Side-chain replacements in a nanobody directed at a DUF2249 protein

The target is a DUF2249 domain-containing protein from Oxalobacteraceae.

Target sequence: MRTSTPADDPLQWPATLLDVGGLEAPEPMVRILEALDTLPERGSLRVLIDREPHPLYRVLERYEFRHRTCPTGDGRYELLIWQVPLSSAA

Starting nanobody, numbered sequentially along the chain: QVQLQESGGGLVQPGGSLRLSCAASGRLSSNSTSSWFRQAPGKEREFVAVALGRRGITFYADSVQGRFTVSRDDAKNTVYLQMNSLKPEDTAVYYCAIEERDEGGDASTYWGQGTQVTVSA

Here is the predicted structure of the unmutated complex.
Amino acid sequence: MRTSTPADDPLQWPATLLDVGGLEAPEPMVRILEALDTLPERGSLRVLIDREPHPLYRVLERYEFRHRTCPTGDGRYELLIWQVPLSSAA
Amino acid sequence: QVQLQESGGGLVQPGGSLRLSCAASGRLSSNSTSSWFRQAPGKEREFVAVALGRRGITFYADSVQGRFTVSRDDAKNTVYLQMNSLKPEDTAVYYCAIEERDEGGDASTYWGQGTQVTVSA
Repeated sequence: MRTSTPADDPLQWPATLLDVGGLEAPEPMVRILEALDTLPERGSLRVLIDREPHPLYRVLERYEFRHRTCPTGDGRYELLIWQVPLSSAA
Repeated sequence: QVQLQESGGGLVQPGGSLRLSCAASGRLSSNSTSSWFRQAPGKEREFVAVALGRRGITFYADSVQGRFTVSRDDAKNTVYLQMNSLKPEDTAVYYCAIEERDEGGDASTYWGQGTQVTVSA
């Protein structure tokens, strides 16, 4: 049975903000991955970054993170990253 | 104060393999970040690979994806870089870097002195 509570909507989960704008490669990727390593269950990571981080997407897929990427209108990108809780796969 | 010592570099033919080791002088925390960088002559240092201790997340530069594997052995306080299918463009001095955070959240980054990898054409 599927729960219908807002807690199952990643857009409503608490988000940690990480601004990696202005950093030289590979620092944006390292900072994002460090934040994901400590991401709490039912938490999300909102990232501001200068370029769309195509290399990150294969890492996200490998570790079963989901994401949504949107341009911000000022030439930057905003990523929302979250993970399906591992306990639901029991 | 953590000191890092790389080893395992050397001369190898294209298509060959090498395993680099980075031994730490003290115990590494389980949540430390372990990275490998390399610097070829006349070029800036570039990222190669990173391993995060908590979830075991690894990430690689596009140029080495699928050929290199980073790993950790926490019992031996050692980080490894397995390098397969080596190419002449992989020739560089390879550096190990480890980032530790204290209880106050302050990060300290430790670097090794580097080990030379040469892939002959």

All structures and binding effects described here are computed rather than measured, and the predictions may be mistaken.

The first trial puts valine in place of Gly56, in the nanobody's CDR2 loop, and predicted binding is unchanged. The glycine backbone hydrogen-bonds to target Tyr63, whereas valine only grazes that residue. Nanobody Arg55 loses some contacts with target Leu36 and Asp37, while neighboring Ile57 gains one with Asp37. The starting design remains the reference, the best design so far, on which each trial is built.

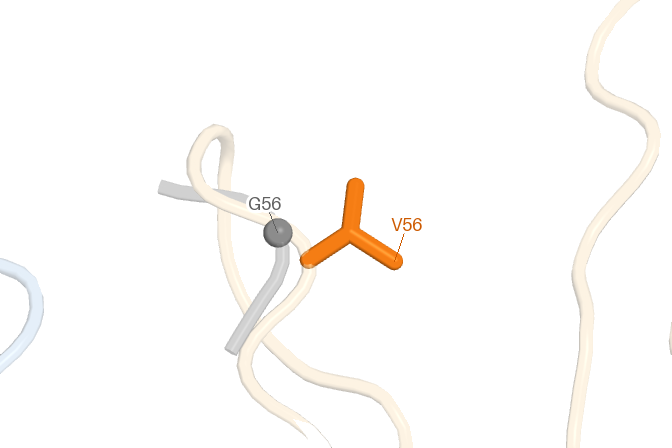
Valine in place of Gly56, with no target residue near enough to draw; close-ups show old side chains in gray, new ones in orange and target residues in blue. Only one of the repeated predictions is pictured each time, with dashes for its possible hydrogen bonds; the discussion ignores those that don't recur across predictions.

Leucine in place of Ile57, also in CDR2, is probably deleterious to predicted binding. Isoleucine rests against the target's aromatic Tyr63 and Phe65, but the leucine variant cannot be placed reliably. Since the two side chains are isomers, any penalty may reflect shape.

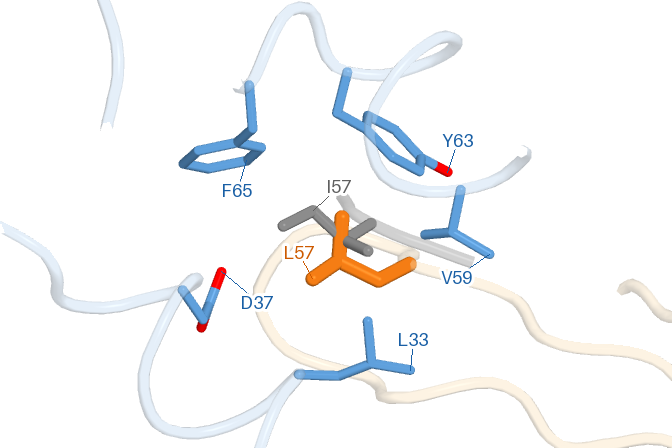
Leucine in place of Ile57, with target Leu33, Asp37, Val59, Tyr63 and Phe65.

Isoleucine in place of Phe59 is predicted to be tolerated. This CDR2 ring lies on a nonpolar patch formed by target Met29, Leu33, Pro55 and Val59. Isoleucine meets Val59 and Tyr63 instead, and the nanobody shifts. Its framework Phe47 picks up Met29 and Leu33, and its Phe37 reaches target Val30, perhaps offsetting lost hydrogen bonds to Tyr63. The reference stands.

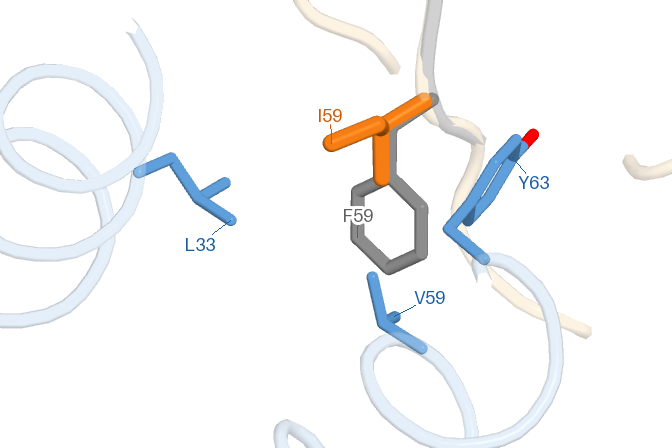
Isoleucine in place of Phe59, with the old binder overlaid on the new pose beside target Leu33, Val59 and Tyr63.

Glutamate in place of Arg55, in CDR2, brings a predicted loss. The arginine hydrogen-bonds to the target backbone at Leu36, Asp37 and Leu39 and to Gln83, and lies against Asp37 and Phe65. The variant has no dependable pose. Glutamate plausibly fails to replace arginine's hydrogen-bond donors, and it would bring negative charge near Asp37.

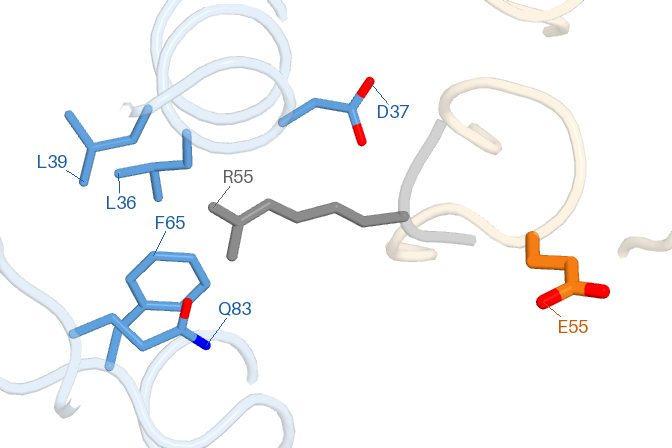
Glutamate in place of Arg55, overlaid on the earlier pose with target Leu36, Asp37, Leu39, Phe65 and Gln83.

With isoleucine in place of Arg55, predicted binding is reduced, and the position of the nanobody is again uncertain. Isoleucine is uncharged, so repulsion is unlikely to be the whole explanation at this site. Like glutamate, it lacks arginine's reach and donor groups.

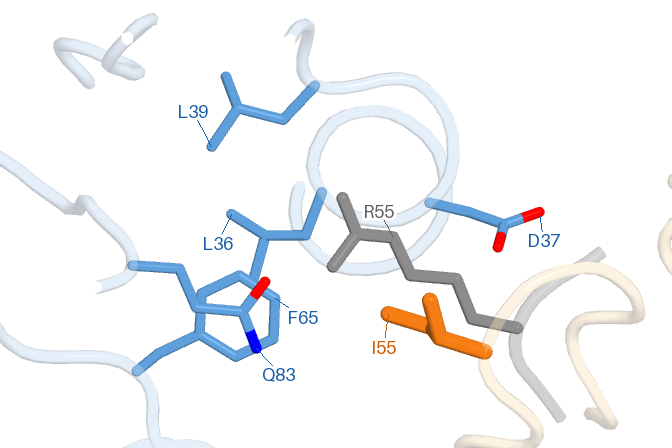
Isoleucine in place of Arg55, with target Leu36, Asp37, Leu39, Phe65 and Gln83.

Tyrosine in place of Arg55 ranks lower, also without a trustworthy pose. Its hydroxyl can donate a hydrogen bond, but a rigid ring seems a poor substitute for a flexible chain ending in a positively charged guanidinium group.

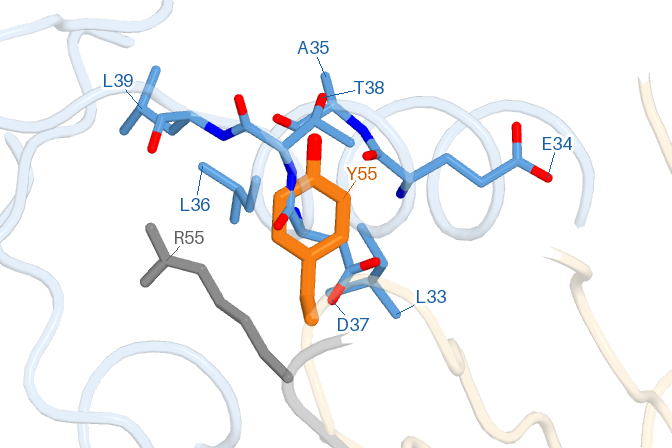
Tyrosine in place of Arg55, overlaid on the earlier pose with target residues Leu33 through Leu39.

Asparagine in place of Thr33, in CDR1, is predicted to be neutral. Both small polar residues hydrogen-bond to target Glu34, which may make them interchangeable. Nanobody Arg55 gives up its bond to the Leu36 backbone at no evident cost, and threonine stays.

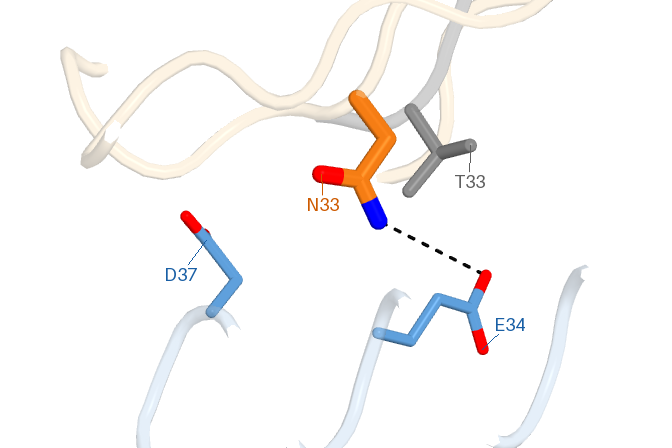
Asparagine in place of Thr33, with target Glu34 and Asp37.

Serine in place of Arg54 is predicted to be damaging. This CDR2 arginine lies against target Asp37 and bonds to it through the backbone, while the variant yields no reliable arrangement. Serine could in principle keep a backbone bond, so the loss may come from removing a long, positive side chain beside an acidic residue.

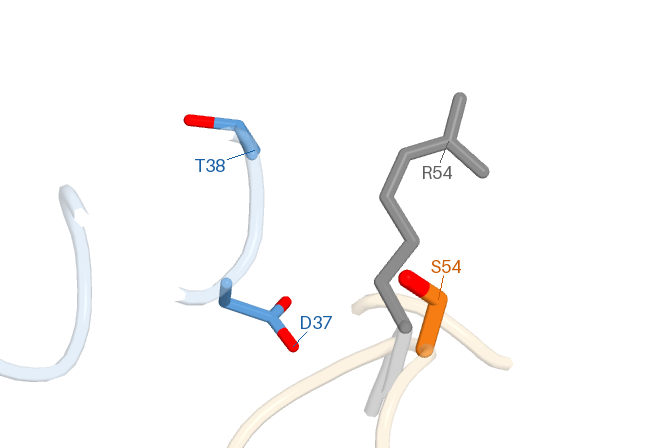
Serine in place of Arg54, with target Asp37 and Thr38.

Asparagine in place of Leu52, in CDR2, gives a predicted loss. Leucine fits against Leu33, Glu34 and Asp37 on a target helix. No convincing pose emerges with asparagine, whose polar amide may be ill suited to covering Leu33.

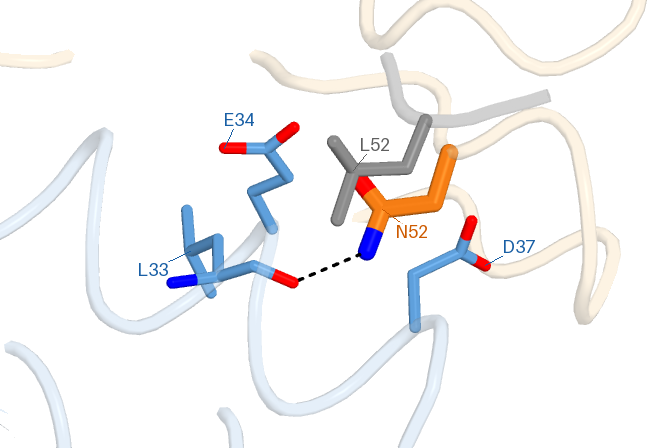
Asparagine in place of Leu52, with target Leu33, Glu34 and Asp37.

Threonine in place of Leu52 produces a large predicted gain. It retains contact with target Leu33 and Asp37 and adds a hydrogen bond to Asp37. Its methyl and hydroxyl groups appear to match these adjacent nonpolar and acidic residues. Elsewhere in the nanobody, Thr33 settles against Glu34, Ile57 reaches Leu33, and Arg101 forms a salt bridge with target Glu27. This variant becomes the reference.

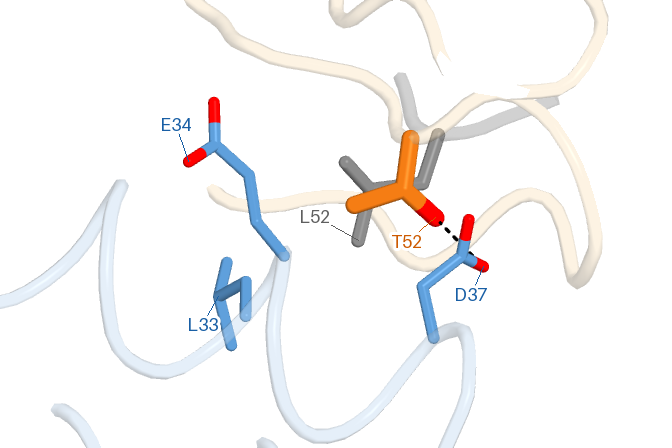
Threonine in place of Leu52, with target Leu33, Glu34 and Asp37.

Tryptophan in place of Glu99, in CDR3, is predicted to be deleterious. The glutamate sits near the like charges of target Glu27 and Glu34. Tryptophan removes that repulsion and touches target Val30, but nanobody Arg101 loses its bridge to Glu27 and its contact with target Arg31. The new nonpolar contact apparently does not make up for these losses.

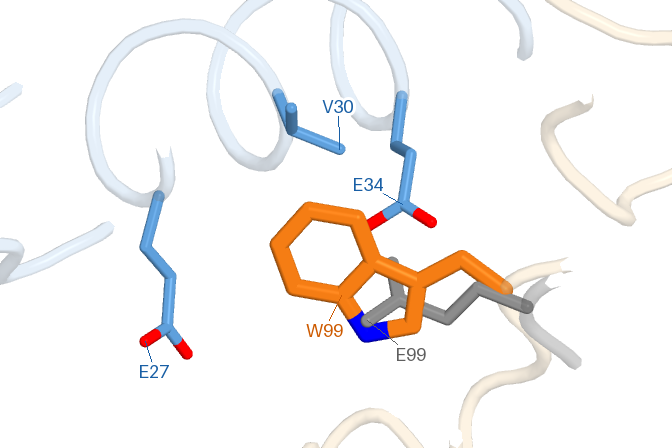
Tryptophan in place of Glu99, with target Glu27, Val30 and Glu34.

With serine in place of Thr52, predicted binding is greatly reduced. Serine keeps the hydrogen bond to target Asp37 but no longer touches Leu33. It differs from threonine only by a methyl group, which suggests that the hydrogen bond pays off when accompanied by nonpolar packing. Leucine offers the packing alone, and asparagine lacks such a methyl.

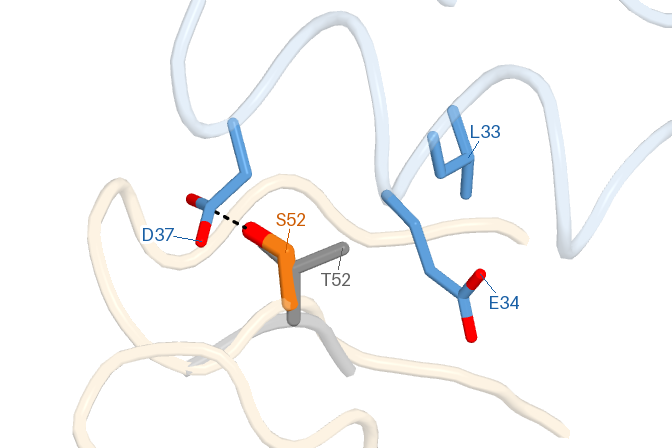
Serine in place of Thr52, with target Leu33, Glu34 and Asp37.

Arginine in place of Phe59 causes a large predicted loss. Of the target patch beneath the ring, only Met29 stays in contact, while Leu33, Pro55 and Val59 are lost. Given that isoleucine is tolerated in the starting design, the site seems to need hydrophobic character more than an aromatic ring.

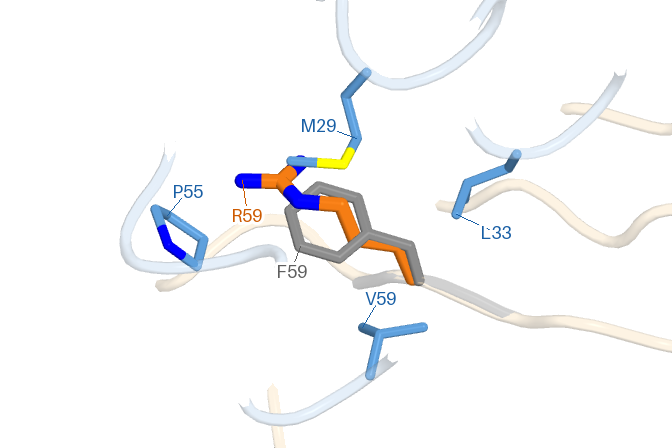
Arginine in place of Phe59, with target Met29, Leu33, Pro55 and Val59.

Arginine in place of Glu99 is predicted to be advantageous. Repulsion from target Glu27 and Glu34 gives way to salt bridges with both, although the new side chain also lies against the like-charged target Arg31. Nanobody Arg101 leaves Glu27 and Arg31, as it does with tryptophan, but here position 99 takes over the charge pairing, which probably explains the difference. The new reference carries Thr52 and Arg99.

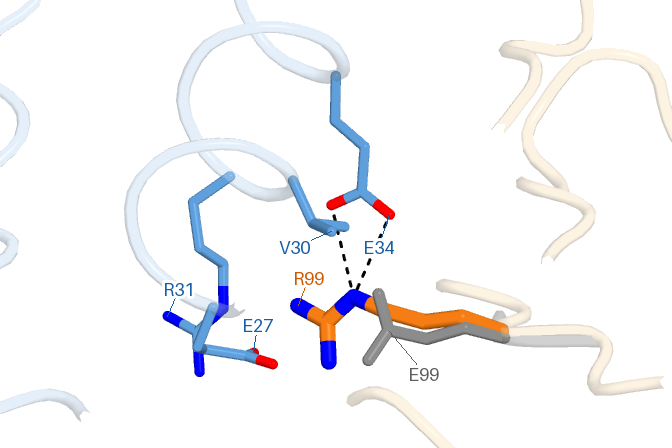
Arginine in place of Glu99, with target Glu27, Val30, Arg31 and Glu34.

Tyrosine in place of Thr109, in CDR3, leaves predicted binding unchanged. Threonine has no persistent contact with the target. Tyrosine reaches far enough to hydrogen-bond to target Glu27, while nanobody Arg99 loses its packing against Arg31. An added bond need not bring a net gain, and this replacement is not kept.

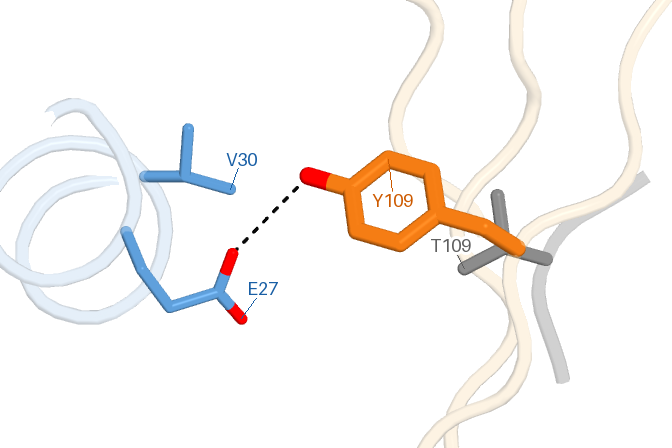
Tyrosine in place of Thr109, with target Glu27 and Val30.

Aspartate in place of Val50, in CDR2, ranks lower. Either residue only brushes target Val30 and Leu33. With aspartate, however, nanobody Thr33 loses its hold on Glu34, Arg99 stops packing against target Arg31, and Arg101 comes near that positive charge. A carboxylate beside a nonpolar surface may unsettle the surrounding contacts.

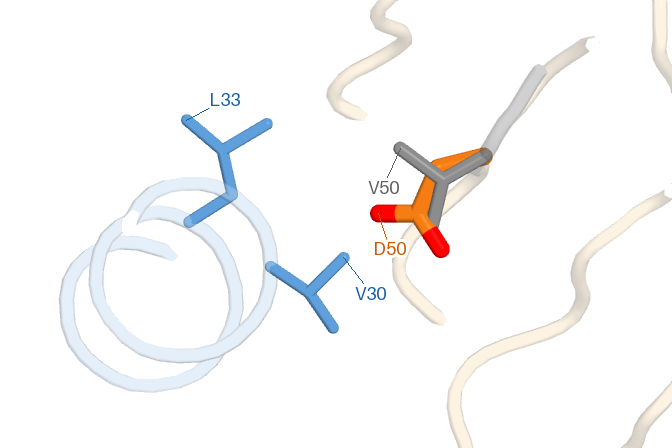
Aspartate in place of Val50, with target Val30 and Leu33.

Threonine in place of Gly56 is predicted to be tolerated, and the reference is unchanged. The hydrogen bond to target Tyr63 persists, as is reasonable for a bond made by the main chain.

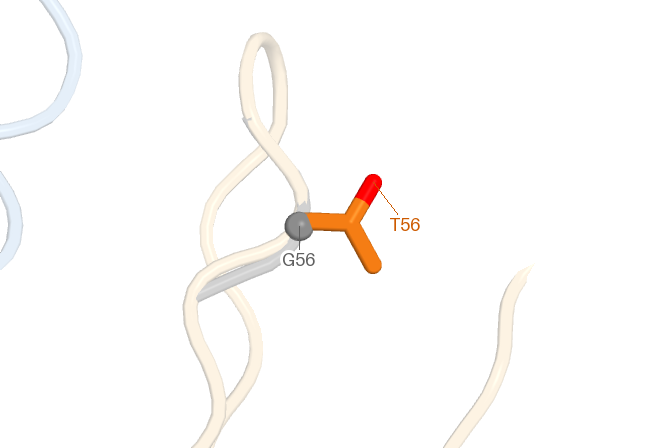
Threonine in place of Gly56, with no target residue near enough to draw.

Arginine in place of Gly56 is neutral for predicted binding and is not retained. The backbone bond to target Tyr63 survives, although nanobody Gly53 loses its own to Asp37. Valine, threonine and arginine all fare like glycine, suggesting that a side chain here has little to do with the target.

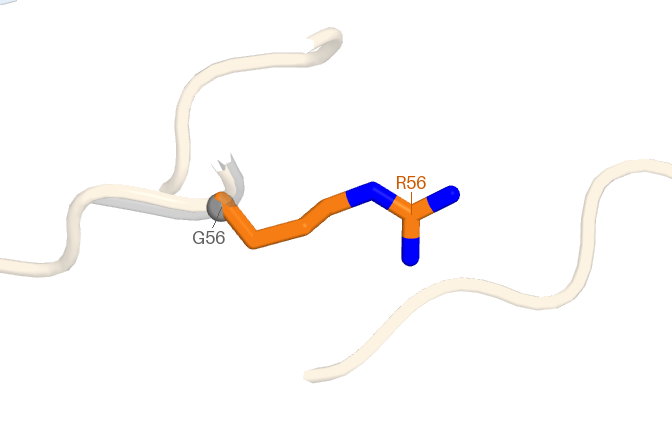
Arginine in place of Gly56, with no target residue close enough to appear.

Tyrosine in place of Arg55, now alongside Thr52 and Arg99, reduces predicted binding. It keeps the backbone bond and packing at target Asp37 but loses arginine's contacts with Leu36, Phe65 and Gln83. Nanobody Arg101 also loses a salt bridge with Glu34. These changes support the inference that arginine's reach and donor groups matter here.

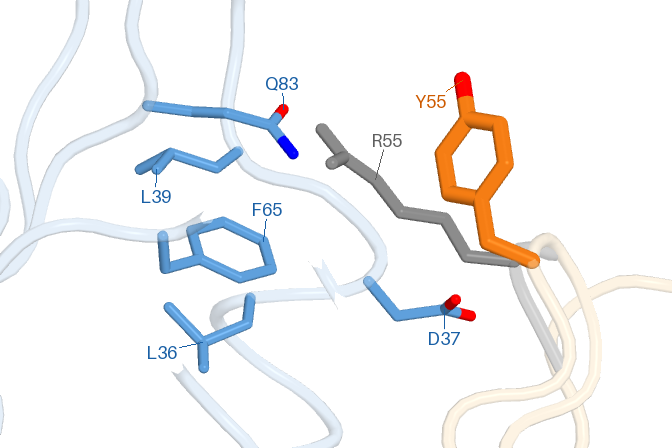
Tyrosine in place of Arg55, with target Leu36, Asp37, Leu39, Phe65 and Gln83.

The best design overall has threonine in place of Leu52 and arginine in place of Glu99. Its interface is modelled with confidence, and its predicted binding is greatly improved over the start.

Final sequence: QVQLQESGGGLVQPGGSLRLSCAASGRLSSNSTSSWFRQAPGKEREFVAVATGRRGITFYADSVQGRFTVSRDDAKNTVYLQMNSLKPEDTAVYYCAIRERDEGGDASTYWGQGTQVTVSA

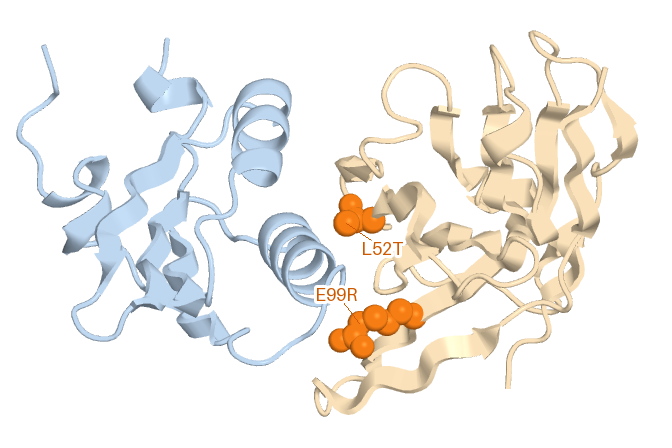
The final complex, with the target in pale blue, the nanobody in pale orange and the side chains of Thr52 and Arg99 as orange spheres.

Against this target, the predictions favor a CDR2 loop that engages Asp37 while covering the nonpolar surface beside it. Nanobody position 52 does best with threonine, which both bonds to Asp37 and touches Leu33. Arginine is preferred at 54, beside Asp37, and at 55, where it reaches the Leu36 backbone, Phe65 and Gln83. Position 59 needs a hydrophobic side chain for the patch around target Met29, Pro55 and Val59, and isoleucine is probably preferable to leucine at 57, next to Tyr63.

The target's Glu27 and Glu34 favor a positive partner at nanobody position 99, with Arg101 and a small polar residue at 33 also serving Glu34. Positions 56 and 109 accept the replacements tried without benefit. The predictions argue against giving up either CDR2 arginine, and against serine or asparagine at 52, glutamate or tryptophan at 99, and charged residues facing nonpolar surface, such as aspartate at 50 or arginine at 59.